Side-chain changes in a minibinder against Mth938-like domain-containing protein

A cysteine ends the chain of the target, Mth938-like domain-containing protein, and lies in a site made mostly of loops. An 81-residue minibinder faces this site with two helices. All structures and outcomes described here are computed predictions, and none has been measured in an experiment.

Target sequence: MVRIDSTTFGEIKIDGKVYYSDVIVWWDGRVEYREKSHVFAVDEYAKIAKEKPDCIVVGTGQAGVVRLEPQVLDLAREQGIEIFTEKSPKAIEIFNAFVKEGKRAVAVIHVTC

Starting binder sequence: SRYTRREFRRARRELFNDVIKAYEYMMDELRLSDETISRIFLEFDDLVYELERSEDFERKEELLDEIRELYNRVVDRYINQ

Co-folded model of the target and the binder:
Amino acid sequence: MVRIDSTTFGEIKIDGKVYYSDVIVWWDGRVEYREKSHVFAVDEYAKIAKEKPDCIVVGTGQAGVVRLEPQVLDLAREQGIEIFTEKSPKAIEIFNAFVKEGKRAVAVIHVTC
Amino acid sequence: SRYTRREFRRARRELFNDVIKAYEYMMDELRLSDETISRIFLEFDDLVYELERSEDFERKEELLDEIRELYNRVVDRYINQ
């Protein structure tokens, strides 16, 4: 069972391994590099939505700078995918809780501002 | 070296907390546009990534100074009128 252990500025620790980048973390334990951006855009959403997750948890950074393109919210509603948006330290707690509940959760985590 | 490693971690933590407070003030009180805030904070992001990836402690100290200088410029331009 995947667990995001912690995040601080510029770092995220997942299953004991430290990453120095933004990441996408899947319910099955996959961790992918994510290019830094202050926007969670439709094209990135669409790639995640193909896997038909139950929910997407967006970590907006330590300061909460990340914004979602408005169309992402519309598409998620249409496709039955719940979206949660929180500063990254709280977002990882929410992700871990969903995984523990057996949900198909995906975390999109910005680890800097 | 200007810092012990413990002193550096404390200085870094305090500076990054100040950066977060500045963001909250610019967003909540000054109501700067998302575009302006993003532009400012992308510059912080670049420096923070370089700091965290560096293996050389002296380089980390230099980068922390650069982040502090950027913080001071942001505060002077947008917060201290």

Each step makes one mutation in the reference, meaning the best design so far, which at first is the starting binder.

The first step, D45H in helix 2, greatly decreases predicted affinity. In the reference, the aspartate lies against target K36 and T112 and hydrogen bonds to H38, H110, T112 and the backbone of C113. With histidine, the binder has no reliable placement on the target. A bulkier, mostly neutral ring probably cannot stand in for a compact carboxylate among these polar groups.

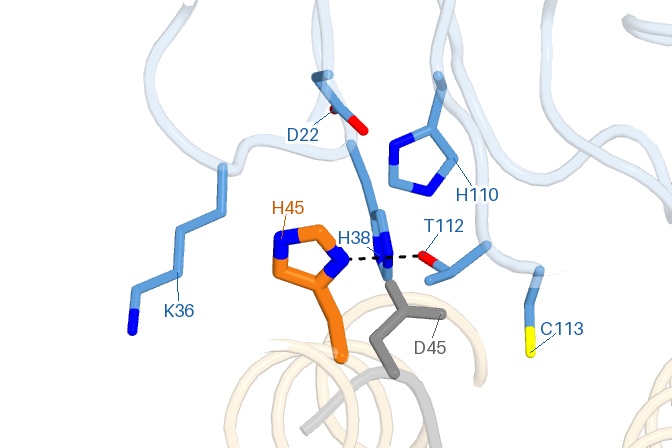
D45H, with the old side chain in gray, the new one in orange, and target D22, K36, H38, H110, T112 and C113 in blue. These views use one predicted model apiece and draw its polar contacts as dashes; only those that persist from model to model count as bonds in the text.

Farther along helix 2, E52R makes predicted binding much stronger. The glutamate touches target G10 and Y20 but sits near E11, another negative charge. Arginine keeps those contacts, forms a salt bridge with E11, and hydrogen bonds to T8 and the backbone of F9. Elsewhere, binder V19 gains contact with target F9, while binder R53 stops packing against Y20. Turning repulsion into attraction is a likely source of the gain, and this variant becomes the reference.

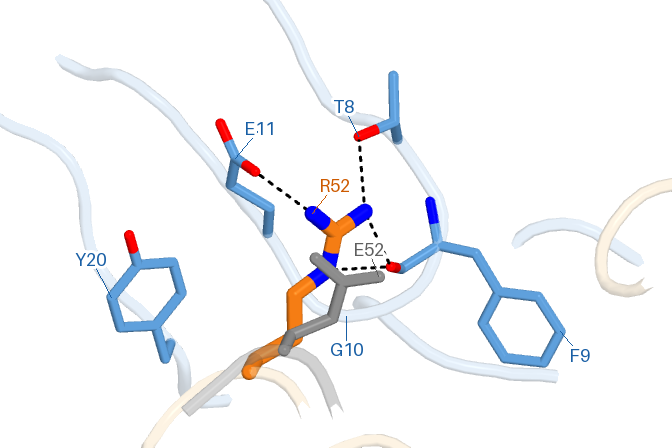
E52R beside target T8, F9, G10, E11 and Y20.

At the same position, R52N decreases predicted affinity. Asparagine still touches target G10 and Y20 and hydrogen bonds to the backbone of F9 and G10, but the links to T8 and E11 are gone, along with some contacts made by binder V19, I20 and R53. This suggests that arginine's reach and charge contribute beyond the mere removal of an acid. R52 stays.

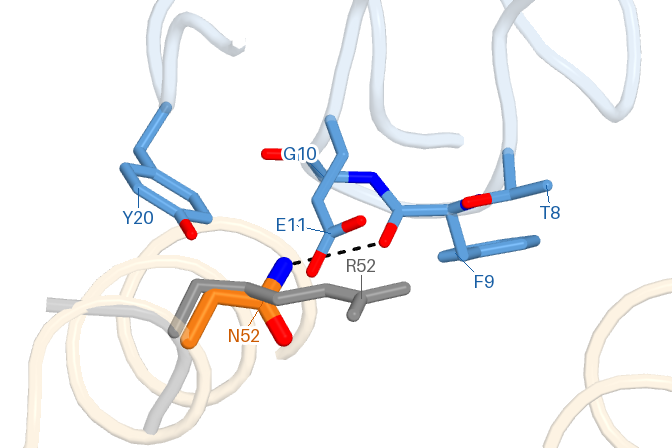
R52N with target T8, F9, G10, E11 and Y20.

With V48H in helix 2, predicted binding is much weaker. Valine rests against target F9 and T112, whereas the histidine variant yields no dependable model of the complex. The spot may have little tolerance for a larger, polar ring.

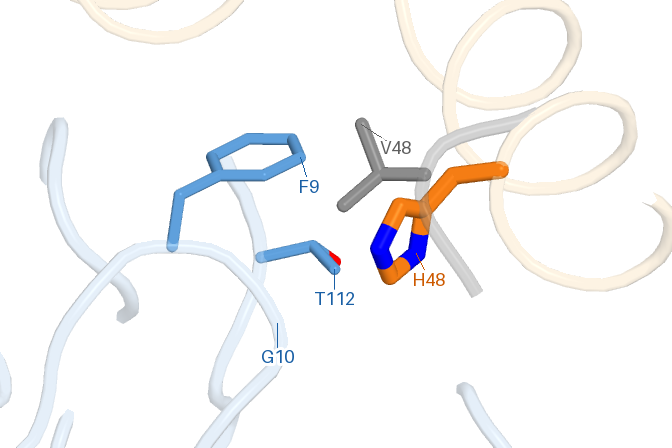
V48H near target F9, G10 and T112.

In helix 1, I20T sharply decreases predicted affinity. The isoleucine contacts target F9 and Q62. Threonine has the same branching but is shorter and carries a hydroxyl, so it plausibly offers too little nonpolar surface to F9. Its own contacts cannot be read, because the variant's position on the target is uncertain.

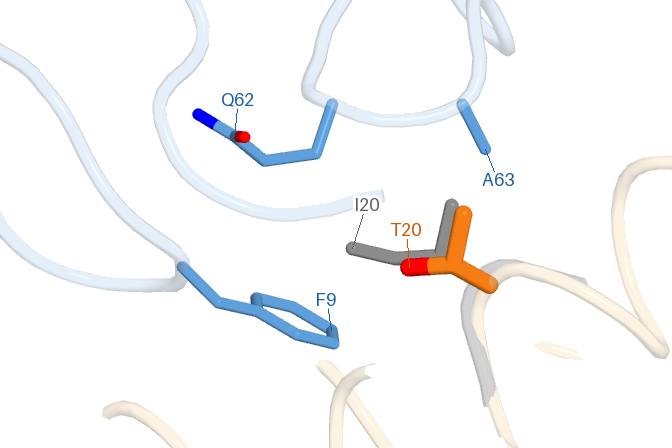
I20T, with the variant laid onto the earlier design's pose, near target F9, Q62 and A63.

The next step repeats D45H, now in the reference carrying R52, and predicted binding is weaker. This time the contacts can be compared. Histidine keeps the contact with target K36 and the hydrogen bond to T112, but loses the bonds to H38, H110 and the C113 backbone. Binder F41 picks up contacts with target H110 and T112, which apparently do not make up for the broken network.

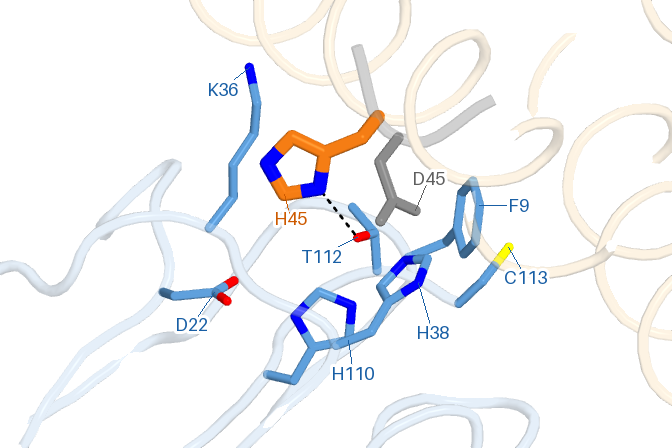
D45H among target F9, D22, K36, H38, H110, T112 and C113.

Y23I, in helix 1, brings a large increase in predicted affinity. Tyrosine lies along target A63, G64 and V65 and hydrogen bonds to the G64 backbone. Isoleucine keeps only A63 of these and adds the terminal cysteine, C113. On helix 2, binder D45 now also packs against C113, and binder Y49 gains contact with target G10 and a hydrogen bond to the D22 backbone. A compact nonpolar side chain may let the whole binder seat better, outweighing the lost bond. The mutation joins E52R in the reference.

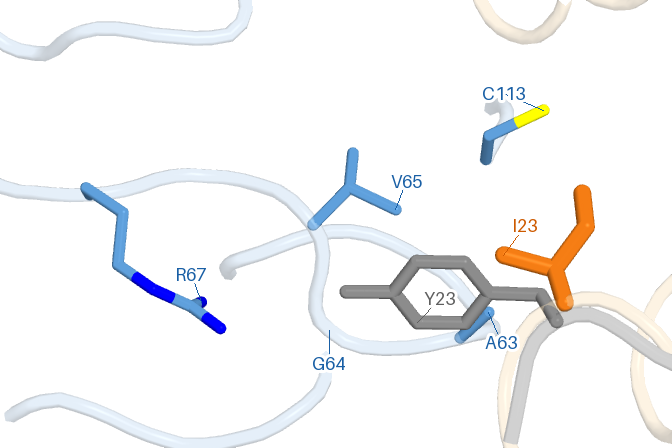
Y23I beside target A63, G64, V65, R67 and C113.

Adding a hydroxyl in helix 1 through F16Y weakens predicted binding. Both rings lie against target F9, so the local contacts do not explain the result. Farther away, binder E24 loses contact with target A63, and binder M27 with V65, which could reflect a small shift of the helix. F16 is kept.

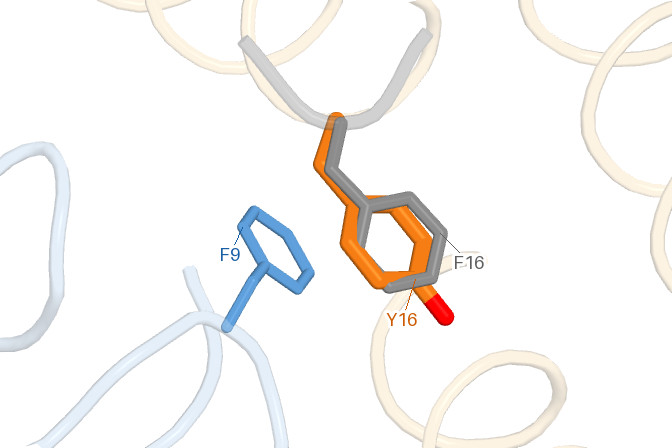
F16Y next to target F9.

L42S, in helix 2, leaves predicted affinity about the same. Leucine touches target H38, while serine instead hydrogen bonds to K36 through both side chain and backbone. Binder Y49 gains a hydrogen bond to target T112 but loses contacts with G10, Y20 and the D22 backbone. Gains and losses seem to cancel, and the reference keeps leucine.

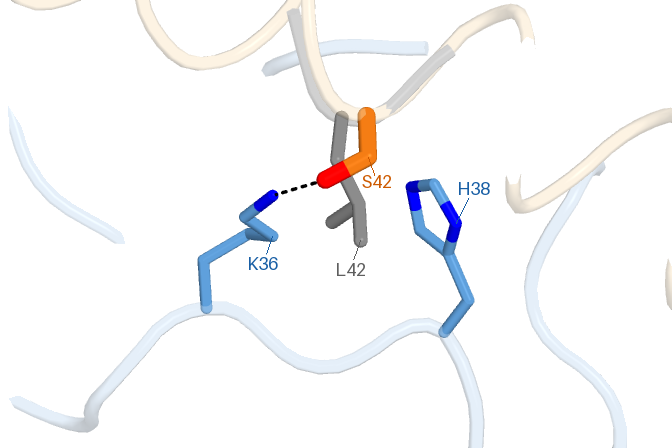
L42S with target K36 and H38.

Near the start of helix 2, D34W makes no appreciable difference to predicted binding. The aspartate has no persistent partner in this reference. Tryptophan spreads over target H38, V39 and R67 and hydrogen bonds to the V65 backbone, while binder M27 loses touch with G64. Added contacts evidently need not improve a design, and the mutation is not carried forward.

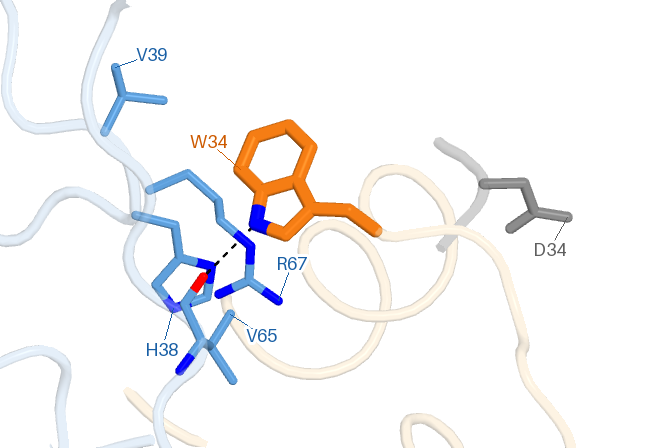
D34W, with the old binder laid onto the new pose, near target H38, V39, V65 and R67.

After M27H in helix 1, predicted affinity is essentially unchanged. Methionine lies against target G64 and V65. Histidine retains V65 and trades the G64 contact for a hydrogen bond to R67, apparently an even exchange. The reference stays as it is.

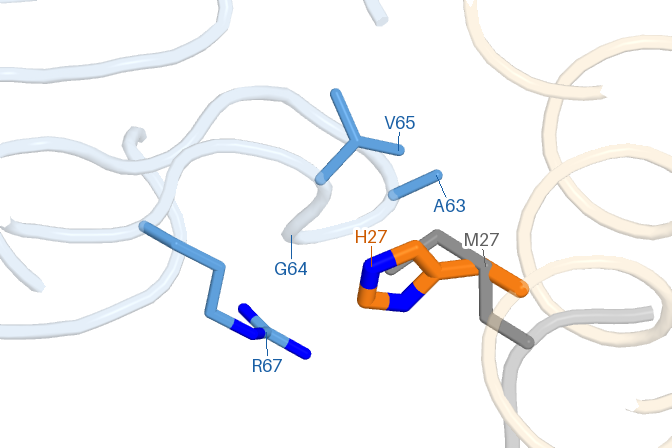
M27H beside target A63, G64, V65 and R67.

Back in helix 2, V48N makes predicted binding far weaker. Asparagine still meets target F9 but not T112. Losses also appear elsewhere: binder V19 leaves F9, and binder L42 and D45 lose their links to target H38. Because asparagine is close to valine in size, its polarity or shape is a likelier cause than bulk.

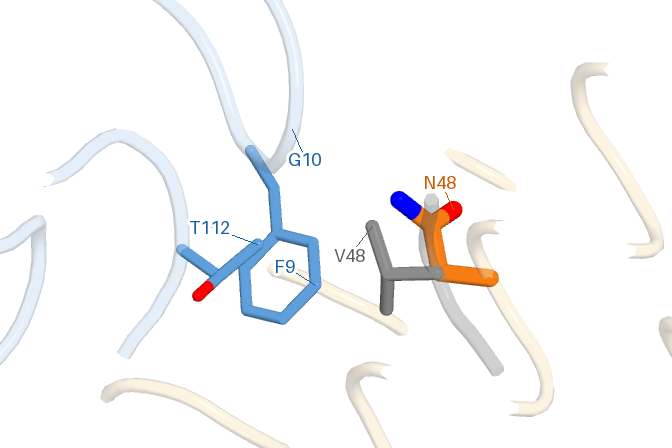
V48N near target F9, G10 and T112.

With M27F, predicted affinity holds roughly level. Phenylalanine contacts target V65 and R67 where methionine contacts G64 and V65. Binder F41 gains contact with target H38, and binder D45 loses its hydrogen bond to H110. Methionine remains, although position 27 appears to accept quite different side chains, all of which reach V65.

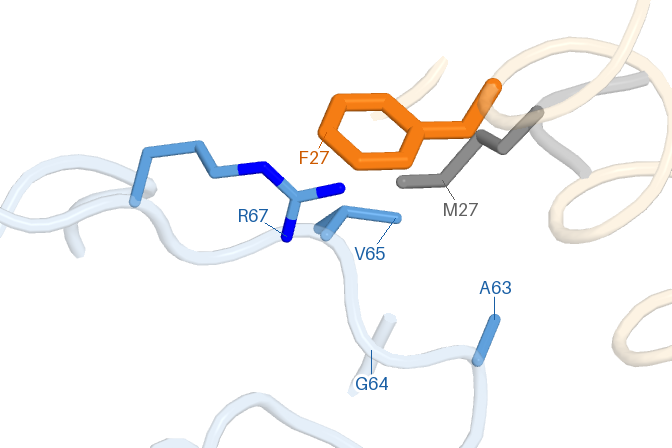
M27F beside target A63, G64, V65 and R67.

Removing a ring from helix 2 with F41A increases predicted affinity. In the reference, phenylalanine touches only target V65. Alanine touches both V65 and C113, although binder Y49 loses contact with V111. That a smaller residue gains a neighbor suggests the ring hinders a close approach to the end of the target chain. The reference now carries F41A along with Y23I and E52R.

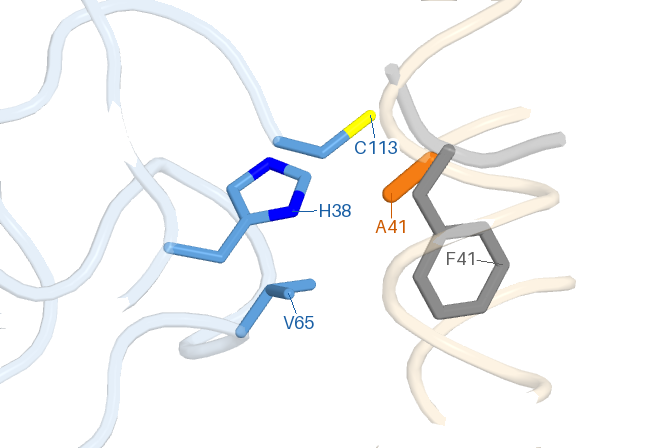
F41A with target H38, V65 and C113.

In this new reference, V48F decreases predicted affinity. Phenylalanine keeps valine's contact with target F9 and loses the one with T112. Binder D45 also stops packing against K36, and binder R52 gives up its hydrogen bond to T8 while gaining contact with E11. Nonpolar character alone seems insufficient here, and the ring may be too large.

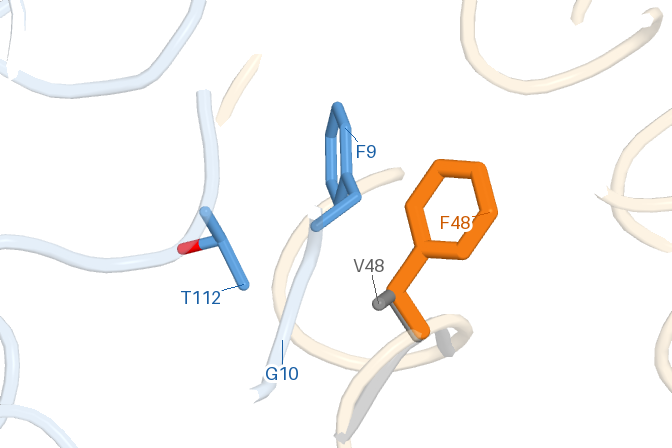
V48F near target F9, G10 and T112.

D46S, in helix 2, leaves predicted binding much as it is. The aspartate forms a salt bridge with target K36, which serine only grazes. The bridge seems to contribute little, as is common for charge pairs that compete with water. The reference retains D46.

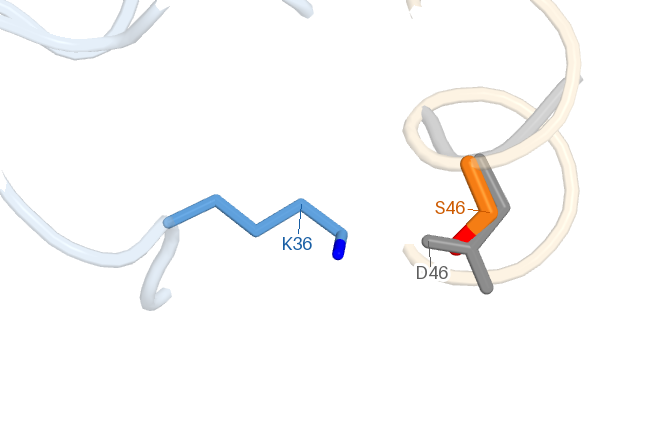
D46S next to target K36.

The mutation V48L gives weaker predicted binding. Although only one carbon larger than valine, leucine contacts target F9 without T112. Binder Y49 and R52 gain contacts with target V111 and E11, but binder M27, D45 and Y49 lose those with A63, K36 and G10, respectively. Valine's short, branched shape probably fits this space better, and it stays.

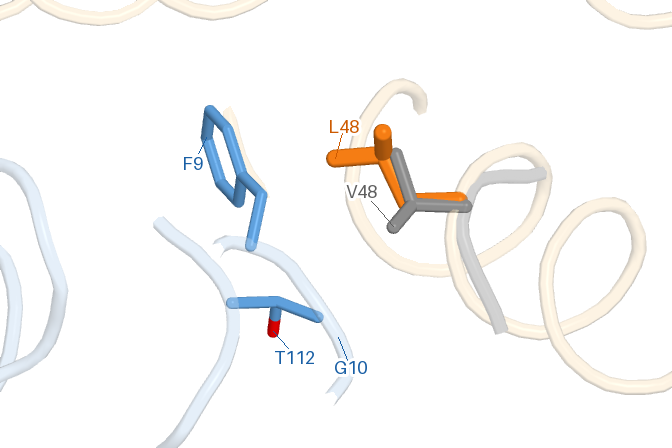
V48L near target F9, G10 and T112.

The best design of the series combines Y23I, F41A and E52R. Its predicted binding is much stronger than that of the starting binder, and its interface is modelled with confidence.

Final binder sequence: SRYTRREFRRARRELFNDVIKAIEYMMDELRLSDETISRIALEFDDLVYELRRSEDFERKEELLDEIRELYNRVVDRYINQ

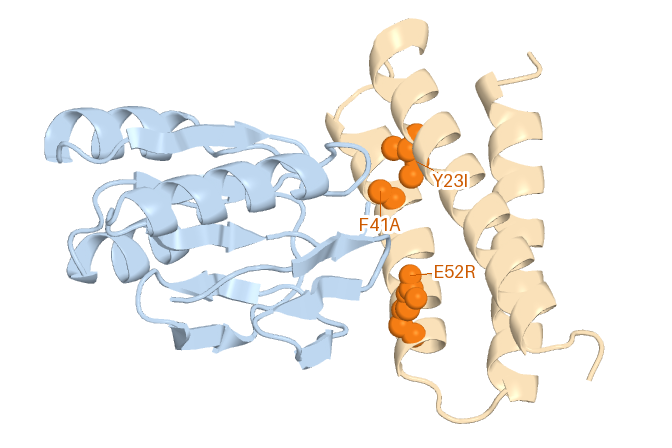
The whole final complex, with the target in pale blue, the binder in pale orange, and the side chains changed by Y23I, F41A and E52R as orange spheres.

The predictions favor a binder with a polar anchor and closely fitted nonpolar residues around it. The anchor is aspartate at binder position 45, which hydrogen bonds to target H38, H110, T112 and the C113 backbone. Target F9 is covered by binder F16, V19, I20 and V48, with valine outperforming every replacement tried at 48. Near target C113, smaller nonpolar residues are preferred to aromatic rings: isoleucine at 23 and alanine at 41. At 52 the predictions favor arginine, which reaches target T8 and the F9 backbone, although its salt bridge with E11 does not persist in the final model. Binder Y49 makes broad contact around target Y20 and D22, but it is never varied, so its contribution is untested.

Binder positions 27, 34, 42 and 46 tolerate the mutations tried, with no clear predicted gain. The choices to avoid, by these predictions, are histidine at 45, a polar or larger residue at 48, threonine at 20, tyrosine at 16, and an acid or a short amide at 52.